# Substitutions in a nanobody directed at a TipAS antibiotic-recognition domain

The target was a TipAS antibiotic-recognition domain-containing protein from Actinomycetes: MDVMLQGFNDAYEAEVVERWGRAAFEASNQWWHGKSVHQQLDWKSNAEALLTRWREIQEEGHEPDSVVAQEHAAVHLDWFAAIPGTPMHDGDEEKSAAMLLGAADQYESDPDFHLSFGGAAAARFAAAALRSHVQQH

The starting binder was a nanobody (VHH): QVQLVESGGGLVQPGGSLRLSCAASGSISSFTVVGWYRQAPGEQRESVASMGRRYSPLYADSVKGRFTISRDNAKNTVALQMNSLKPEDTAVYYCHAYGLSGGKYYQYWGQGTQVTVSS

The two are predicted to dock like this:
Amino acid sequence: MDVMLQGFNDAYEAEVVERWGRAAFEASNQWWHGKSVHQQLDWKSNAEALLTRWREIQEEGHEPDSVVAQEHAAVHLDWFAAIPGTPMHDGDEEKSAAMLLGAADQYESDPDFHLSFGGAAAARFAAAALRSHVQQH
Amino acid sequence: QVQLVESGGGLVQPGGSLRLSCAASGSISSFTVVGWYRQAPGEQRESVASMGRRYSPLYADSVKGRFTISRDNAKNTVALQMNSLKPEDTAVYYCHAYGLSGGKYYQYWGQGTQVTVSS
């Protein structure tokens, strides 16, 4: 189970605090609790679409530094920016790059994320594309 | 909710130039991505050029050094300057915008403008 698909509920406190700090957890968790059930389902559906698009791009044979892949990397970054408590939301460029690289490492190595992307190949492709995105900024 | 309208296509000789323009009914500065795709007969639609608020302009290898994407937020337009045109650039060119608003993805396509490069 990963927080991208399940939301920033209380069950993910330890993971979010470890990765992003307590203030980030409190902001993202408060934001999550402010949503209706319908809004939470919409957000989860959009997160699923984000990950599925990575698999489509990878299966279509695009390179991680291609225009198509880098467009989706920018969308993925904006997905983070919609979450209060992230450095992307706050406009902190250096911390945003660090968080994106941390996400890439997690997507590449974590079996739960491999399942969420629909396969290890898609998750590793997304990781490579996100790393390429950071290098170009 | 957003409409994209391309203009500037036409017939041009090899080595010539064209400038495509895309007018948007909503603010283009709000999109994560604005760009140009093209589709030749019998081919899949392919990306040509892209720009966004979080990265420098990107180009397909086949057009690097010949094409330049730009945007004008005051005029709410995206442009594609195409120089040194070749017959293989013949295609319908589509303006594309892609973004996230309120956690939801929005993707918009123009109707397309024909570019024909022929003697």

The site centred on a target helix bearing the small nonpolar residues Ala74 and Val75 between the acidic Glu71 and Asp78. All three nanobody CDR loops and part of the framework met this helix. CDR2 also reached target His133 and His137, and CDR3 reached target Asn46. Numbering is sequential along each chain and follows no antibody scheme.

All structures and effects described here were computed, and none was measured experimentally. Each variant was compared with its parent, the best design up to that point.

## 1. Tyrosine 98 to leucine

Changing tyrosine 98 to leucine in CDR3 gave a large predicted gain, and this variant became the parent. Both side chains packed against target Val75. Elsewhere, binder Tyr37 gained packing with target Glu71 and binder Tyr105 with target His72, while binder Leu58 lost target Val67. The smaller leucine may have let its neighbours settle closer to the helix while preserving the nonpolar contact.

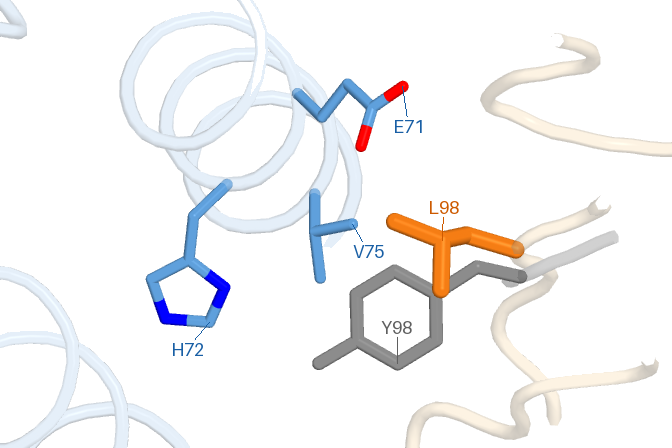
Tyrosine 98 (gray) to leucine (orange), with target Glu71, His72 and Val75 in blue. Dashes in these pictures mark polar contacts in a single prediction; only those that persist from model to model count as bonds in the text.

## 2. Serine 56 to lysine

The substitution of serine 56 to lysine in CDR2 was predicted to be neutral and was not kept. Serine had no stable target contact, whereas lysine formed a backbone hydrogen bond to target His137. Such a bond does not require a lysine side chain, which may explain the lack of benefit.

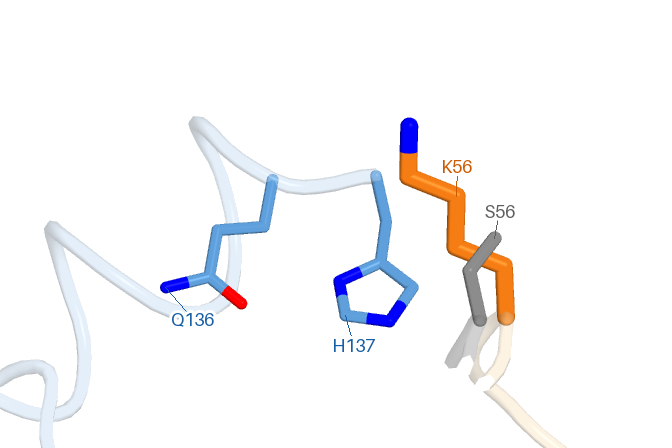
Serine 56 to lysine, with target Gln136 and His137.

## 3. Leucine 98 to proline

Neither a gain nor a loss was predicted for leucine 98 to proline, so leucine stayed. Packing against target Val75 gave way to glancing contact with Val75 and Glu71. Binder Gly102 and Lys104 lost their contacts with target Asn46, while binder Tyr105 gained a backbone hydrogen bond to it and left target Arg53. This rearrangement may have offset the lighter packing.

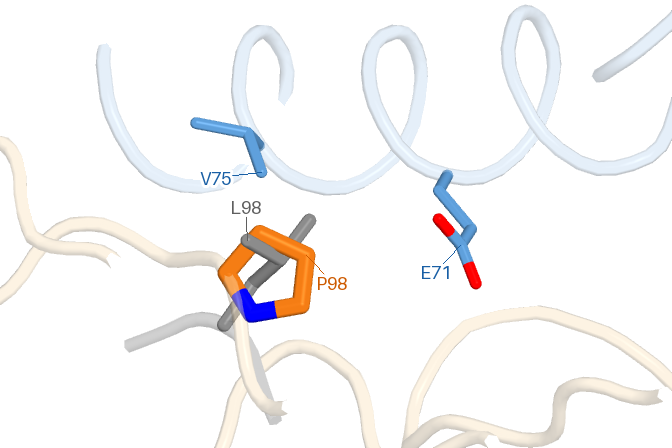
Leucine 98 to proline, with target Glu71 and Val75.

## 4. Histidine 96 to valine

Changing histidine 96 to valine in CDR3 was expected to hurt, and the parent was retained. Histidine had only grazed target Glu71. Valine made no persistent contact, and binder Leu98 lost its packing against target Val75. Histidine may therefore have mattered mainly by holding the loop in position.

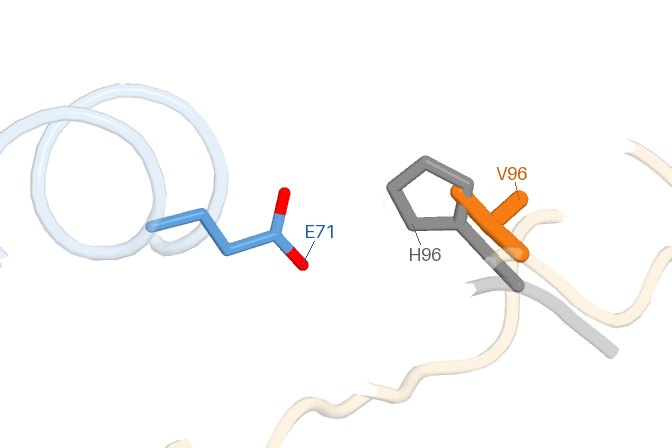
Histidine 96 to valine, with target Glu71.

## 5. Arginine 53 to asparagine

In the binder's CDR2, arginine 53 to asparagine left the prediction essentially unchanged and was not adopted. The salt bridge to target Asp78 disappeared with nothing in its place. It was apparently dispensable, perhaps because binder Arg54 and Thr32 also engaged that aspartate.

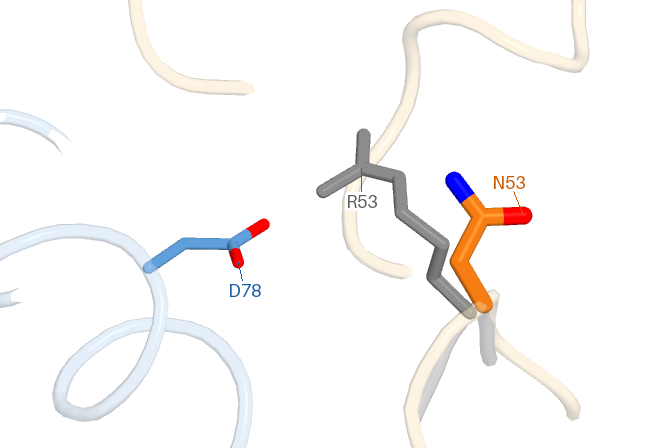
Binder arginine 53 to asparagine, with target Asp78.

## 6. Leucine 98 to arginine

A large predicted loss followed from leucine 98 to arginine, and the variant was dropped. Arginine traded the packing against target Val75 for a hydrogen bond to target His72 and brought its positive charge close to the target's own Arg53. Binder Tyr105 lost contact with target Arg53 and His72, and the backbone bond to target Asn46 moved from binder Gly102 to Gly103. Charge repulsion and lost packing probably outweighed the new hydrogen bond.

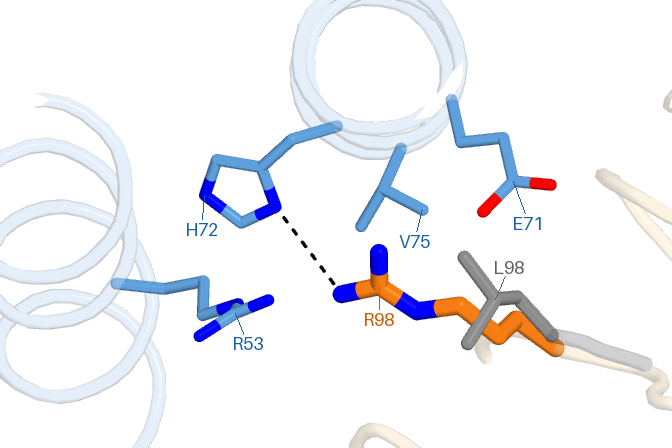
Leucine 98 to arginine, with target Arg53, Glu71, His72 and Val75.

## 7. Tyrosine 55 to valine

Changing tyrosine 55 to valine in CDR2 was expected to make little difference, and the parent stood. Tyrosine lay against target Ala74 and His133, whereas valine lay against target His137. The smaller branched side chain seemingly supplied enough alternative packing to stand in for the ring.

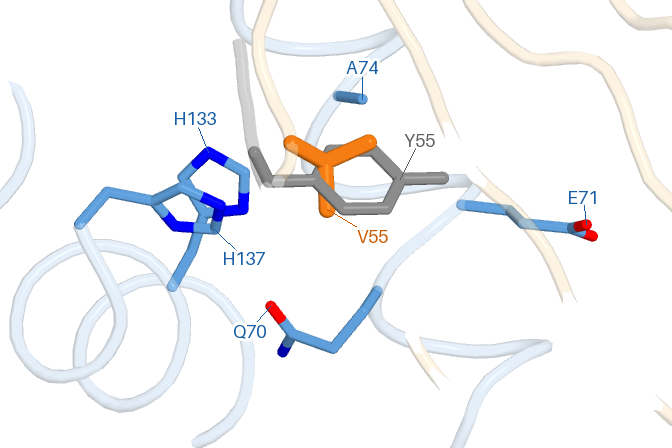
Tyrosine 55 to valine, with target Gln70, Glu71, Ala74, His133 and His137.

## 8. Serine 50 to alanine

Serine 50 to alanine, also in CDR2, produced a predicted loss and was set aside. Both residues packed against target Glu71, so packing alone did not explain the result. The serine did hydrogen-bond to Glu71 in the starting model, which suggests that its hydroxyl suited the carboxylate better than a bare methyl group.

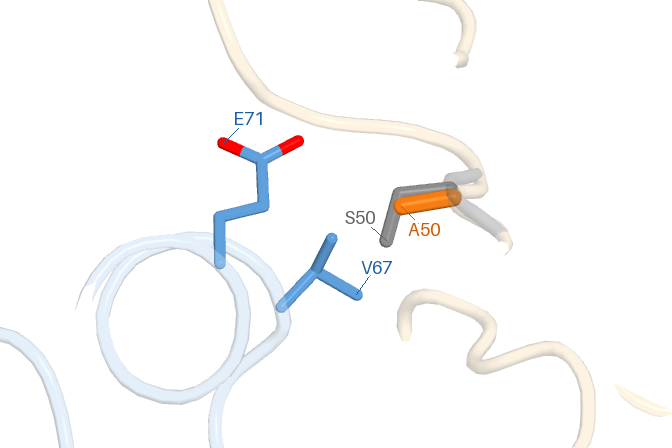
Serine 50 to alanine, with target Val67 and Glu71.

## 9. Arginine 54 to glutamine

The prediction held steady for arginine 54 to glutamine in CDR2, and arginine was retained. It had packed against target Leu77 and formed a salt bridge with target Asp78, while glutamine only brushed target His137. Binder Arg53 may have provided enough charge pairing by itself.

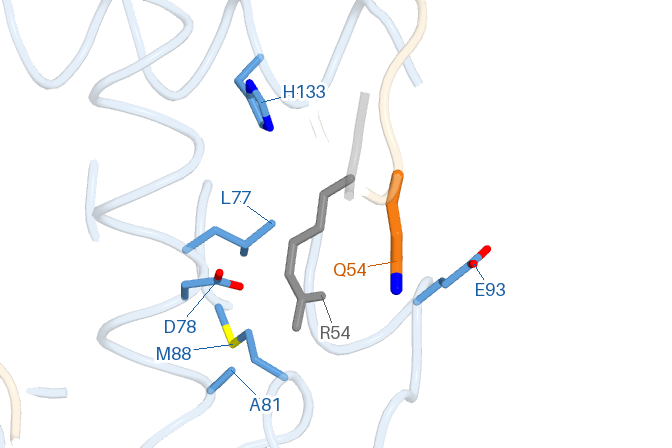
Arginine 54 to glutamine, with target Leu77, Asp78, Ala81, Met88, Glu93 and His133.

## 10. Tyrosine 105 to leucine

Changing tyrosine 105 to leucine in CDR3 was expected to help, and this variant, which also carried Leu98, became the parent. Tyrosine had touched target Arg53, His72 and Val75, and leucine kept only Val75. No added contact accounted for the gain. One possibility is that a compact aliphatic side chain fitted beside the valine more easily than a bulky ring with a polar tip.

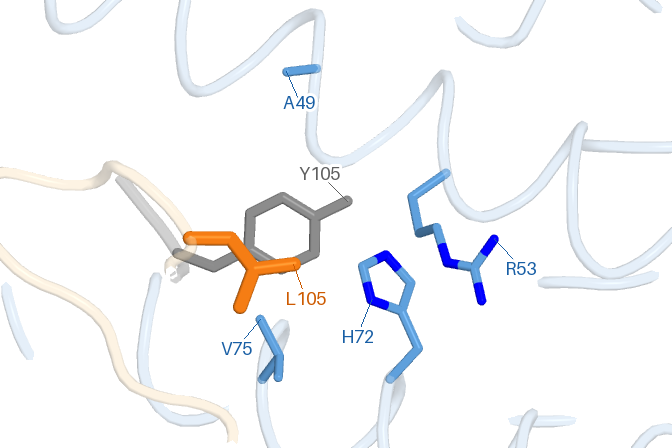
Tyrosine 105 to leucine, with target Ala49, Arg53, His72 and Val75.

## 11. Valine 34 to isoleucine

Valine 34 to isoleucine in CDR1 had no appreciable predicted effect and was not carried forward. Neither residue made lasting contact with the target, so the extra carbon probably had little to act on. Binder Tyr37 lost its packing against target Val68 at no evident cost.

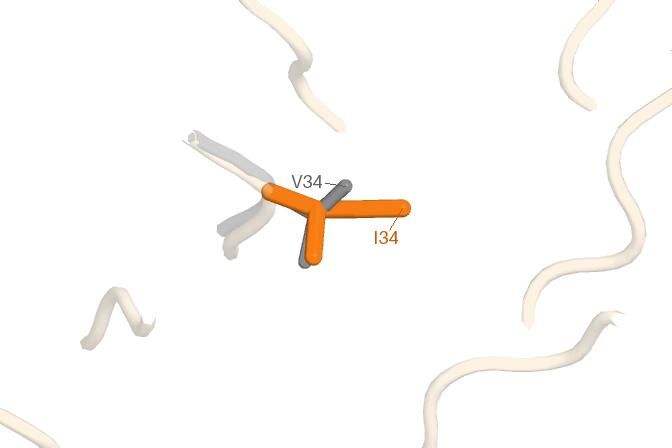
Valine 34 to isoleucine, with no target residue near enough to show.

## 12. Serine 101 to arginine

Changing serine 101 to arginine in CDR3 was expected neither to help nor to hurt, and serine stayed. Neither side chain engaged the target consistently. Although the site contained acidic residues, the added positive charge apparently found no partner from this position.

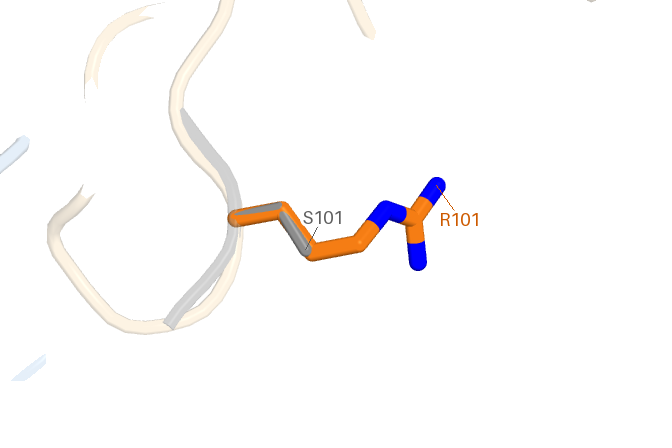
Serine 101 to arginine, with no target residue close enough to appear.

## 13. Arginine 54 to lysine

Arginine 54 to lysine was neutral in the prediction and left the parent in place. Lysine preserved the charge but kept neither the salt bridge to target Asp78 nor the packing against target Leu77. Together with the glutamine variant, this suggested that those contacts contributed little on balance.

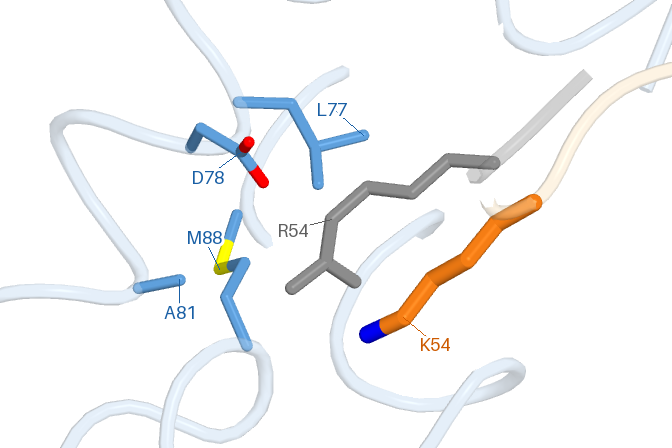
Arginine 54 to lysine, with target Leu77, Asp78, Ala81 and Met88.

## 14. Tyrosine 55 to glycine

Changing tyrosine 55 to glycine caused a large predicted loss, so tyrosine was kept. Packing against target Ala74, His133 and His137 shrank to a marginal contact with His137. Binder Arg54 also lost target Leu77, and binder Leu100 lost target Val75 and Asp78. New contacts from binder Arg53 to target Asp78 and from the binder's Gly103 backbone to target Asn46 did not compensate. Since valine was tolerated, the likely cause was removal of the whole side chain, perhaps compounded by glycine's flexibility.

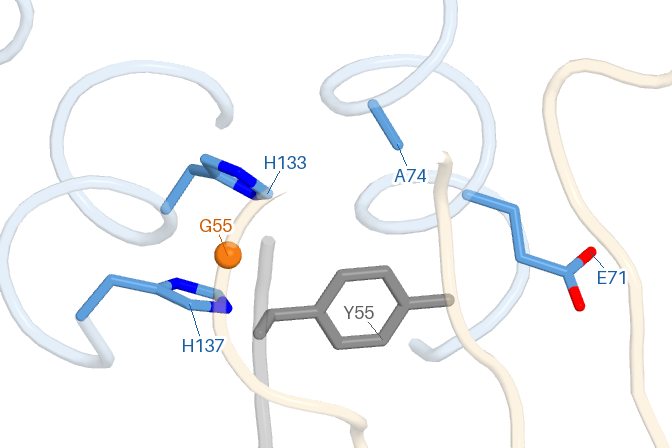
Tyrosine 55 to glycine, with target Glu71, Ala74, His133 and His137.

## 15. Leucine 98 to isoleucine

Little change was predicted for leucine 98 to isoleucine, and the parent was retained. Both isomers rested against target Val75, suggesting that nonpolar character and moderate size mattered more than where the side chain branched.

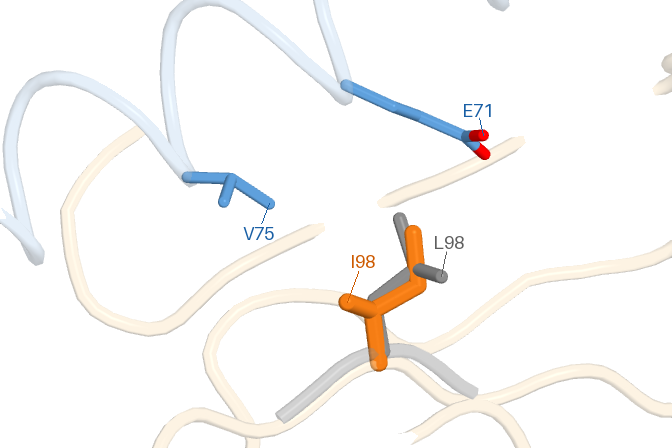
Leucine 98 to isoleucine, with target Glu71 and Val75.

## The final design and the target's preferences

The best design was variant 10, which combined tyrosine 98 to leucine with tyrosine 105 to leucine. It showed a large predicted gain over the starting nanobody, and its interface was modelled with confidence.

Final sequence: QVQLVESGGGLVQPGGSLRLSCAASGSISSFTVVGWYRQAPGEQRESVASMGRRYSPLYADSVKGRFTISRDNAKNTVALQMNSLKPEDTAVYYCHALGLSGGKLYQYWGQGTQVTVSS

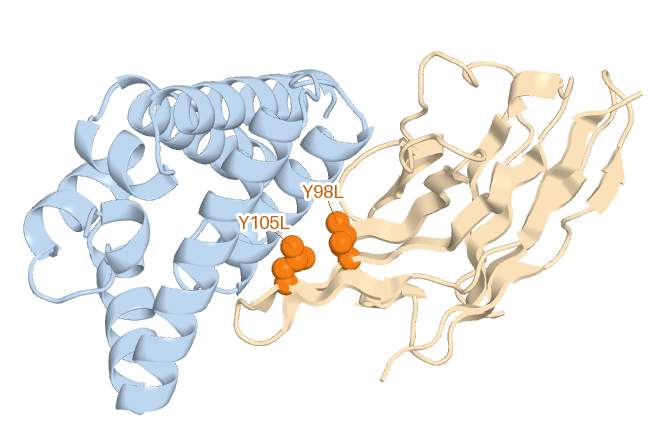
The final complex, with the target in pale blue, the binder in pale orange and the substituted Leu98 and Leu105 side chains as orange spheres.

The predictions favored medium-sized aliphatic side chains around target Val75: leucine or isoleucine at binder position 98, where proline was also tolerated, and leucine at 105. Binder Leu100 and Thr32 completed this cluster. Around target Glu71, the preferred design kept polar groups, with binder Ser50 and Tyr37 forming hydrogen bonds and His96 possibly supporting CDR3. Binder position 55 needed a side chain able to pack near the target's C-terminal histidines, and either tyrosine or valine served. The roles of Thr32, Tyr37 and Leu100 rested on modelled contacts alone, as they were never varied.

Either CDR2 salt bridge to target Asp78 could be given up singly, and extra positive charge at binder position 56 or 101 brought no predicted benefit. The changes that the predictions disfavored were arginine at binder position 98 near target Arg53, glycine at 55, and small nonpolar replacements for Ser50 or His96.